# Design review: a nanobody against an IS110 family transposase

The target is an IS110 family transposase from Bacteria, and the sequence shown may be one domain of it.

Target sequence: MIYVEIDIAKDKHDCYIVTSDGVFISDNLRITNTLEGFNTLHSIISSNCQVASDVRIGLEATGHYGINLENFLRTKGYQLTIFNPLAVASFRKS

Starting nanobody, with residues numbered sequentially along the chain: QVQLVESGGGLVQAGGSLRLSCAASGFTETILNMAWYRQAPGKEREWVAAINIRSGSTRYADSVKGRFTISRDNAKNTVYLQMNSLKPEDTAVYYCNVIAIDPDRLAEQYWGQGTQVTVSA

The two are predicted to dock like this:
């Protein structure tokens, strides 16, 4: 099983990829917000886990910036968890 | 100049073996992952095997498990694909793929030019 956490940004996304055994595949990997960047992320995930349903990806629902990546990842069969950006933003400001 | 150069392809009879090499040069980035892909005529490119550089973990497509072995020689900055028990359906152009990160952690994906493998019945 592989866990991926993605911090969504306008031009680039920060990704953290770890196995369920605690082995980091990448502890700080950045991709561009483009099809090329999305394909790079998919390539490293799929090279480390052949079964898409064993990959769990958490990402923020941050308006328009993450929607293209979210759509791309859904076409790959990964299990996505989308976080509420308003709840996160309120917590950070406190 | 980052370059990936595949070699070792050729014509071989079914049941035979080939060893592909991918020589990586010009990398100032940290290599995270090296992989082999293949593309047969009229088909989409498909993943074959990969090695994670930090962990040494290897992964294989179901169609090649038990027949193909990926390995790396860090001293030569080269990745290999040992292909045994070859079948006509293994006929394809084989491409080397590298994922690397720069000091700002930006991931870049690199492809070789490909090497032809032809397996005759």
């Amino acid at each position: 099983m592989i866990y991926v956490e993605i911090d969504i940004a306008k031009d680039k996304h920060d990704c953290y990829i770890v196995t369920s055994d605690g082995v980091f595949i990448s502890d700080n990997l950045r991709i561009t917000n483009t099809l090329e960047g999305f394909n790079t992320l998919h390539s490293i995930i799929s090279s480390n886990c052949q079964v898409a349903s064993d990959v769990r990806i958490g990402l923020e629902a941050t308006g328009h910036y993450g929607i293209n990546l979210e759509n791309f990842l859904r076409t790959k069969g990964y299990q996505l968890t989308i976080f509420n950006p308003l709840a996160v933003a309120s917590f950070r400001k406190s | 100049q980052v370059q990936l150069v595949e070699s070792g392809g050729g014509l071989v009879q079914a049941g035979g073996s080939l060893r592909l090499s991918c020589a990586a040069s010009g990398f100032t980035e940290t290599i995270l992952n090296m992989a082999w892909y293949r593309q047969a005529p009229g088909k989409e490119r498909e993943w074959v095997a990969a090695i994670n550089i930090r962990s040494g973990s290897t992964r294989y497509a179901d169609s090649v498990k038990g027949r193909f072995t990926i390995s790396r020689d860090n001293a030569k900055n080269t990745v290999y694909l040992q292909m045994n028990s070859l079948k006509p359906e293994d006929t394809a152009v084989y491409y080397c793929n590298v994922i690397a990160i720069d000091p700002d952690r930006l991931a870049e994906q690199y492809w070789g030019q490909g090497t032809q493998v032809t397996v005759s019945a």

Every structure and every change in binding described here was computed, not measured.

## Leu32 to Tyr with Glu108 to Ser

The first variant carried two edits. Leu32, in the binder's CDR1, made only slight contact with the target's Ile44. Glu108, in CDR3, sat close to the target's Glu36, two negative charges near each other. With Tyr at 32 and Ser at 108, the variant was predicted to bind more tightly than the starting design, and both edits were carried forward. Tyr32 hydrogen-bonded to the backbone of the target's Ile25, while Ser108 grazed Thr40. The new hydrogen bond and the loss of a like-charge approach may both have helped, but the pair was not separated, so neither edit can claim the gain.

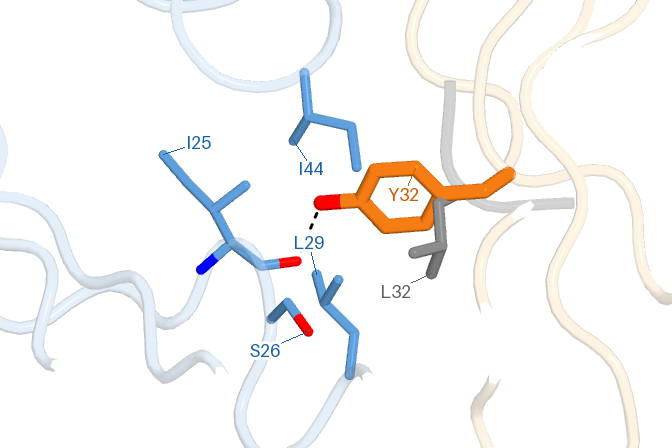
Close-up of Leu32 to Tyr, with the old side chain in gray, the new one in orange, and the target's Ile25, Ser26, Leu29 and Ile44 in blue. The close-ups each come from a single predicted structure, whose polar contacts are dashed; the text follows the consensus of the predictions, so the two can differ.

## Asp104 to Ala with Arg105 to Tyr

Both edits fell in CDR3. Asp104 touched the target's Arg30 only lightly. Arg105 did more: it packed against Asn28 and shared a backbone-to-backbone hydrogen bond with Arg30, although its positive charge also lay near that residue's own. Predicted affinity fell sharply, and the best design so far stayed as it was. The model could not place this variant reliably on the target, so there are no new contacts to interpret. Exchanging a long, charged side chain for a bulky aromatic ring may have disturbed this stretch, but the change at 104 could have contributed.

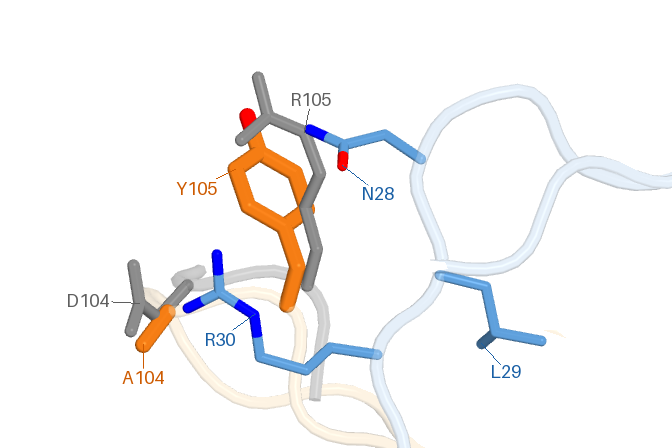
Close-up of Arg105 to Tyr and Asp104 to Ala beside the target's Asn28, Leu29 and Arg30.

## Arg105 to Thr

Here position 105 was edited alone. In the best design so far, Arg105 still packed against the target's Asn28 and paired with Arg30 through the backbone. The variant with Thr was expected to be a weaker binder and was not carried forward. Thr105 nevertheless kept the backbone pairing and packed on both Asn28 and Arg30, while the neighboring Ala107 gained contact with Leu29. The listed contacts therefore do not account for the loss. One possibility is that the longer, charged Arg contributes something that a short, neutral side chain cannot.

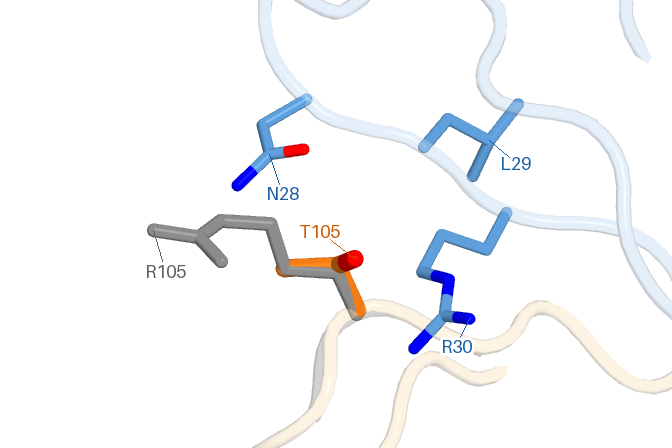
Close-up of Arg105 to Thr, with the target's Asn28, Leu29 and Arg30.

## Leu106 to Glu

Leu106, also in CDR3, rested its greasy side chain against the target's Arg30, Ile31 and Thr32. The edit put a negatively charged Glu there, within reach of the target's Lys12. This variant was predicted to bind more weakly, so Leu106 was retained. Glu106 did form a salt bridge with Lys12, but the packing on the other three residues disappeared. The likely reading is that one charge pair did not repay the loss of hydrophobic contact.

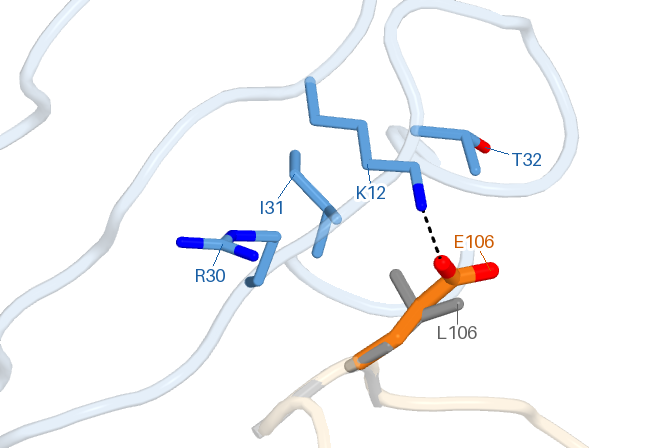
Close-up of Leu106 to Glu, showing the target's Lys12, Arg30, Ile31 and Thr32.

## Tyr32 to Trp

This edit returned to CDR1, where Tyr32 hydrogen-bonded to the backbone of the target's Ile25. Trp is larger and still aromatic. Predicted affinity was about the same, and Tyr32 stayed in the best design so far. Trp32 gave up the hydrogen bond and packed against Ile25 and Ile44 instead. The broader hydrophobic contact may roughly have offset the lost polar one.

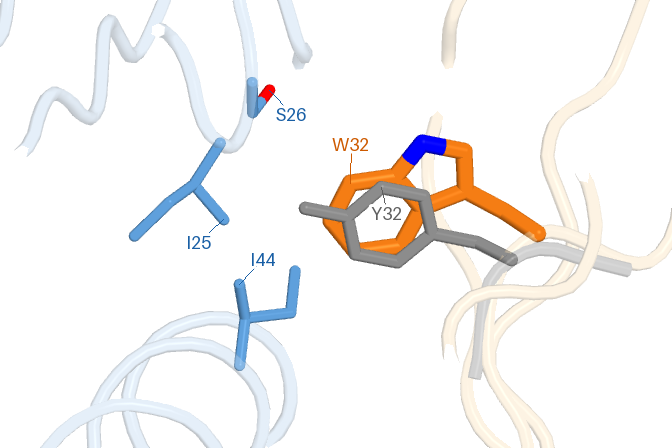
Close-up of Tyr32 to Trp against the target's Ile25, Ser26 and Ile44.

## Arg59 to His

Arg59, in CDR2, lay against the target's Asn48 and hydrogen-bonded to its backbone. His is shorter but can still form hydrogen bonds. The variant was predicted to bind about as well as the best design so far, which was left unchanged. His59 packed on Ser47 and Asn48 and hydrogen-bonded to Asn48. Elsewhere, the binder's Ile99 gained contact with Ser43, while Asp62 lost a backbone hydrogen bond to Gln50. A smaller polar side chain seems able to serve this mostly polar patch.

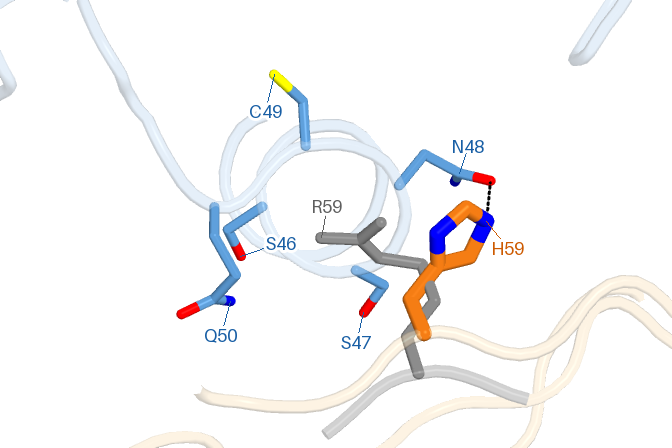
Close-up of Arg59 to His near the target's Ser46, Ser47, Asn48, Cys49 and Gln50.

## Arg59 to Asn with Asp104 to Asn

Position 59 was edited again, this time together with 104. Arg59 had the same contacts with Asn48 as before, and Asp104 still only brushed the target's Arg30. No meaningful change in binding was predicted, and neither edit was adopted. Asn59 hydrogen-bonded to the backbone of Ser47, and Asn104 remained a slight contact with Arg30. Tyr37 also hydrogen-bonded to Ser43, and Ile99 packed there. A small polar residue at 59 again appeared workable, although the companion edit leaves some doubt.

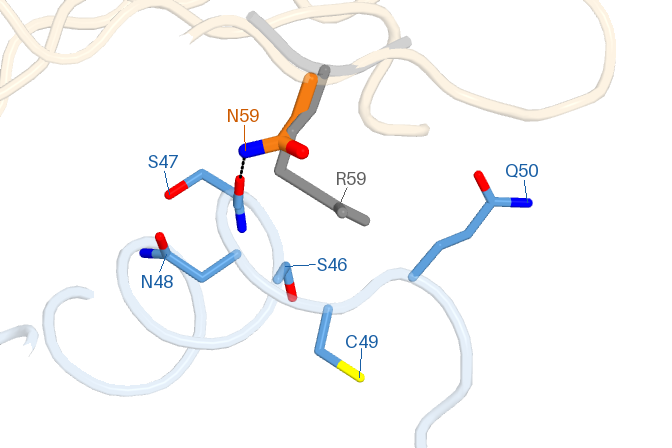
Close-up of Arg59 to Asn, with the target's Ser46, Ser47, Asn48, Cys49 and Gln50.

## Arg59 to Lys with Arg105 to Gly

This variant joined a CDR2 edit to a CDR3 edit. Arg59 hydrogen-bonded to the backbone of Asn48 and packed on that residue; Arg105 packed on Asn28 and paired with Arg30 through the backbone. Together, Lys59 and Gly105 were predicted to diminish binding, and the best design so far kept both Arg residues. Lys59 still packed on Asn48 but lost the hydrogen bond. Gly105 held the backbone pairing with Arg30 but, having no side chain, lost the packing on Asn28. That loss may matter, given the weaker prediction for Thr at 105, but this pair does not isolate it.

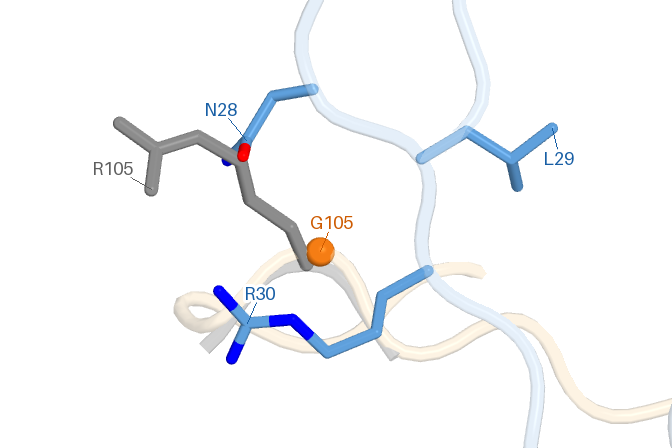
Close-up of Arg105 to Gly, with the target's Asn28, Leu29 and Arg30.

## Ala107 to Pro

Ala107 joined the target through its backbone, in a backbone-to-backbone hydrogen bond with Arg30. Pro changes the backbone itself, because its ring stiffens the chain and removes the usual N-H group. Binding was predicted to be far weaker, and Ala107 was kept. The variant had no dependable predicted placement on the target. Pro was probably a poor fit for a segment that pairs with the target through its backbone.

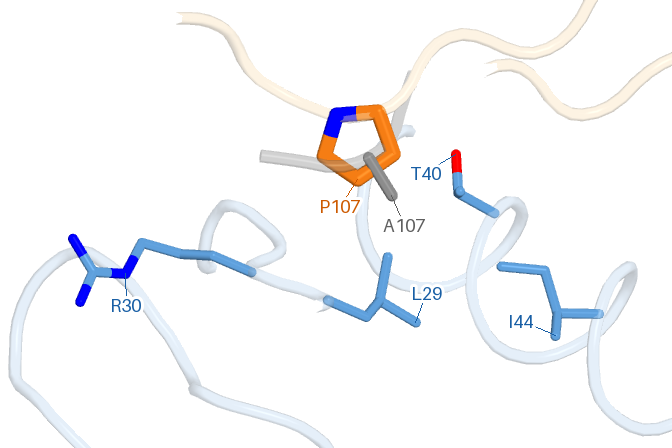
Close-up of Ala107 to Pro beside the target's Leu29, Arg30, Thr40 and Ile44.

## Arg59 to Thr with Ile99 to Gln

The CDR2 residue Arg59, with its contacts to Asn48, was edited alongside Ile99 in CDR3, which packed on the target's Thr40 and Ile44. Predicted affinity was much lower with Thr59 and Gln99, and the best design so far did not change. Again the model found no reliable position for the binder. Polar Gln may suit the surface around Ile44 less well than greasy Ile, but Thr59 was never tried alone, so the blame cannot be assigned.

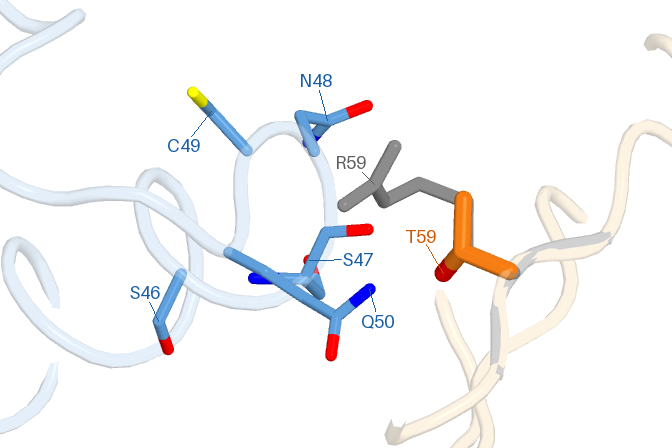
Close-up of Arg59 to Thr, with the variant laid onto the earlier design's pose near the target's Ser46, Ser47, Asn48, Cys49 and Gln50.

## Glu29 to Gln with Leu106 to Ile

Glu29, in CDR1, had no steady contact with the target. Leu106 packed against Arg30, Ile31 and Thr32. The edits removed a charge at 29 and exchanged one greasy side chain for another of similar size at 106. This variant was expected to be a stronger binder, and it became the best design so far. Gln29 still had no steady contact, while Ile106 packed on Lys12. Those contacts do not explain the gain, nor do they show which edit produced it. They do fit the idea that position 106 accepts a hydrophobic side chain.

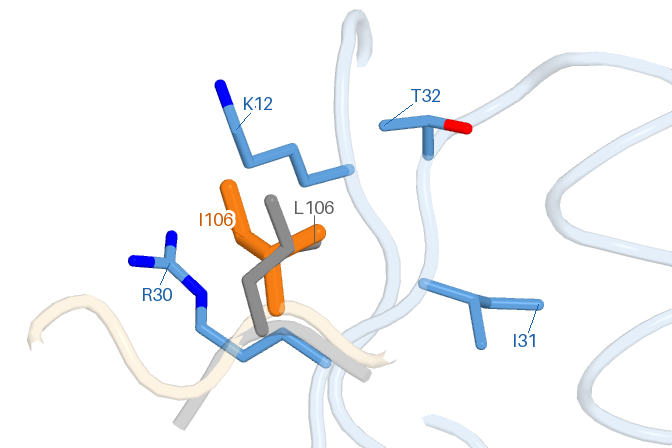
Close-up of Leu106 to Ile, with the target's Lys12, Arg30, Ile31 and Thr32.

## Ile99 to Lys with Ser108 to Arg

Both edits introduced positive charge into CDR3. Ile99 packed on the target's Ser43 and Ile44, and Ser108 lightly touched Thr40. The pair was predicted to weaken binding greatly, so Ile99 and Ser108 remained. No trustworthy arrangement of the complex emerged. A charged Lys may be unwelcome beside Ile44, though Arg108 could share responsibility.

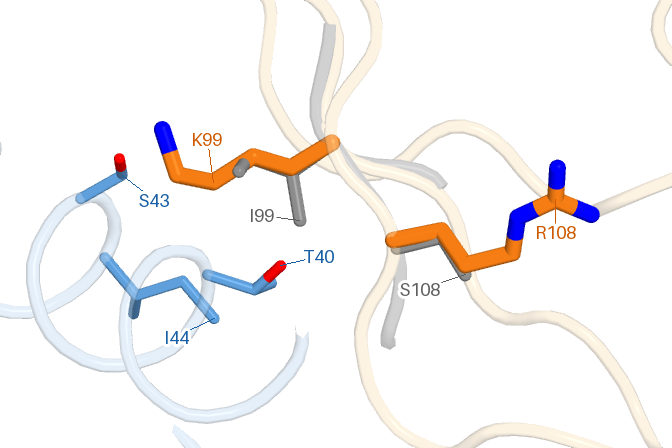
Close-up of Ile99 to Lys and Ser108 to Arg, with the variant laid onto the earlier design's pose near the target's Thr40, Ser43 and Ile44.

## Asn33 to Ile

Asn33, in CDR1, made only slight contact with the target's Ser47. The single edit replaced this polar side chain with a branched, greasy one. Predicted affinity rose, and Ile33 was carried forward. Ile33 packed on the target's Ile25. Nearby, Tyr32 exchanged its hydrogen bond to the Ile25 backbone for a hydrogen bond and packing with Asp27, and Trp47 gained contact with Ser46. Matching a hydrophobic residue to Ile25 is the likeliest reason for the gain.

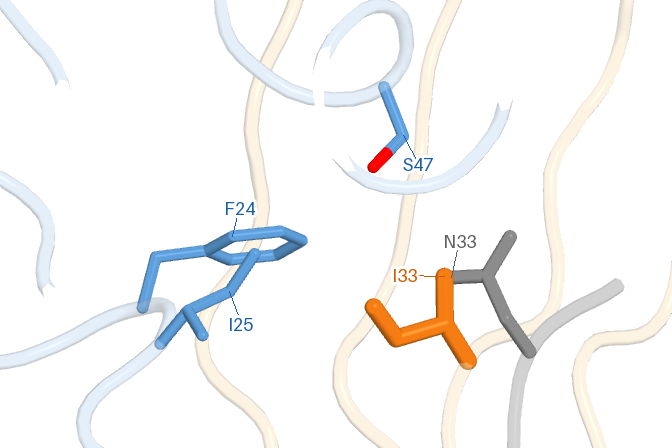
Close-up of Asn33 to Ile, showing the target's Phe24, Ile25 and Ser47.

## Ile99 to Phe

Position 99 was now edited alone. Ile99 packed on the target's Ile44, and Phe kept the hydrophobic character while adding a bulky aromatic ring. The variant was predicted to bind much more weakly, leaving the best design so far in place. Its position on the target could not be predicted with confidence. Because Phe is also greasy, size is the more likely problem: the space around Ile99 may be too tight for the ring.

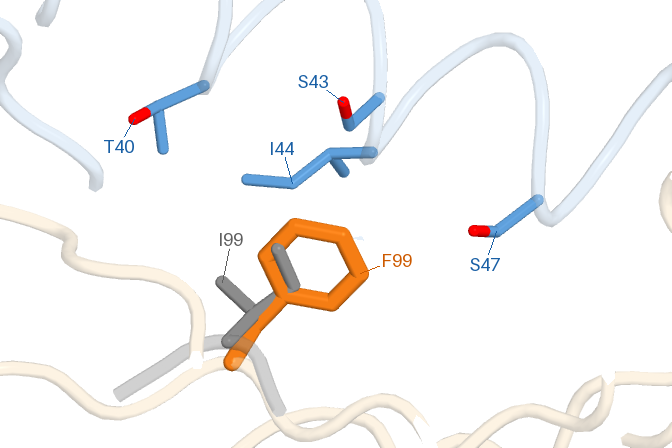
Close-up of Ile99 to Phe beside the target's Thr40, Ser43, Ile44 and Ser47.

## Asn52 to Phe with Ser57 to Ala

Two CDR2 residues were edited together. Asn52 hydrogen-bonded to the backbone of the target's Phe24 and packed on it, and Ser57 packed on the same residue. Predicted affinity held roughly level, and neither edit was kept. Phe52 packed on Ser47 and Asn48, whereas Ala57 had no steady contact. Ile33 moved its packing from Ile25 to Ile44, Tyr32 lost its contacts with Asp27, and Trp47 gained a hydrogen bond to Ser47. The gains and losses may have balanced.

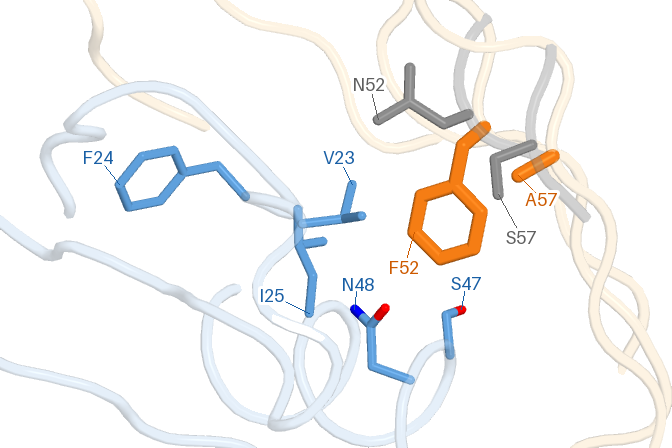
Close-up of Asn52 to Phe and Ser57 to Ala, with the target's Val23, Phe24, Ile25, Ser47 and Asn48.

## Gln109 to Glu

Gln109, in CDR3, hydrogen-bonded to the backbone of the target's Asn39 and to Ser43, and packed on Thr40. Glu has nearly the same size but carries a negative charge. The variant was predicted to bind with about the same strength, and Gln109 stayed. Glu109 kept the hydrogen bond to Ser43, packed on Asn39 and Thr40, and made a backbone hydrogen bond to Thr40. Trp47 and Asp62 gained hydrogen bonds to Ser47 and Gln50, while Tyr32 lost Asp27 and Ile33 lost Ile25. Similar size and polarity may explain why the exchange was tolerated.

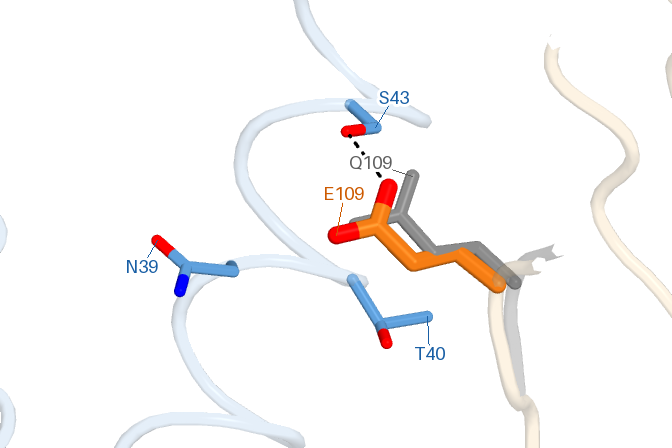
Close-up of Gln109 to Glu, with the target's Asn39, Thr40 and Ser43.

## The final design

The overall best design was the one with Gln29, Tyr32, Ile33, Ile106 and Ser108. It was predicted to bind far more tightly than the starting nanobody.

Final nanobody sequence: QVQLVESGGGLVQAGGSLRLSCAASGFTQTIYIMAWYRQAPGKEREWVAAINIRSGSTRYADSVKGRFTISRDNAKNTVYLQMNSLKPEDTAVYYCNVIAIDPDRIASQYWGQGTQVTVSA

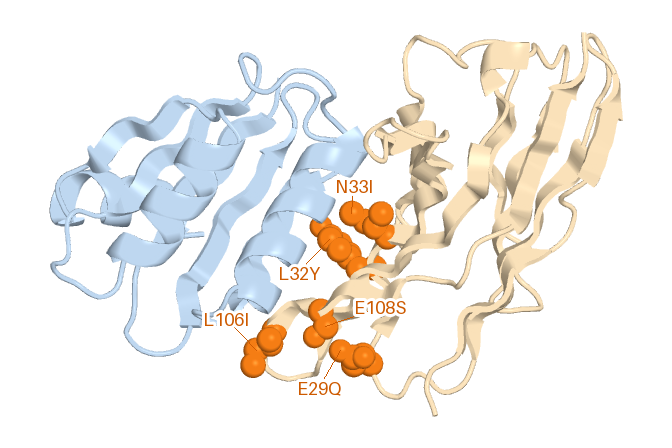
The whole final complex, with the target in pale blue, the binder in pale orange, and the side chains that differ from the start as orange spheres.

## What this target wants from a binder

The predictions favor a binder that sets greasy side chains against the target's isoleucines and surrounds them with polar contacts. In CDR1, Ile33 against Ile25 is the clearest lesson, since that edit was made alone. An aromatic residue suits position 32, where Tyr and Trp were predicted to perform alike.

In CDR3, Ile is favored at 99, beside Ile44. Phe alone was predicted to be very damaging, and Gln and Lys failed only in company with other edits. Position 106 favors Leu or Ile over Glu, although the gain seen with Ile came alongside Gln29. Arg is the safest choice at 105: Thr alone weakened predicted binding, while the poor results with Tyr and Gly came in pairs. Pro should be avoided at 107, where the backbone pairs with Arg30. Ser108 is a reasonable choice, but its benefit was never separated from that of Tyr32.

Other positions look more forgiving. Polar side chains serve at 59, where His matched Arg and Asn did so alongside a second edit, and at 109, where Gln and Glu were predicted to be equivalent. Position 52 lies near Phe24 and can apparently take Asn or Phe, though Phe was tried only with Ala57. These are the places to explore first, while the greasy contacts at 33, 99 and 106 and the backbone pairing at 105 and 107 are best preserved.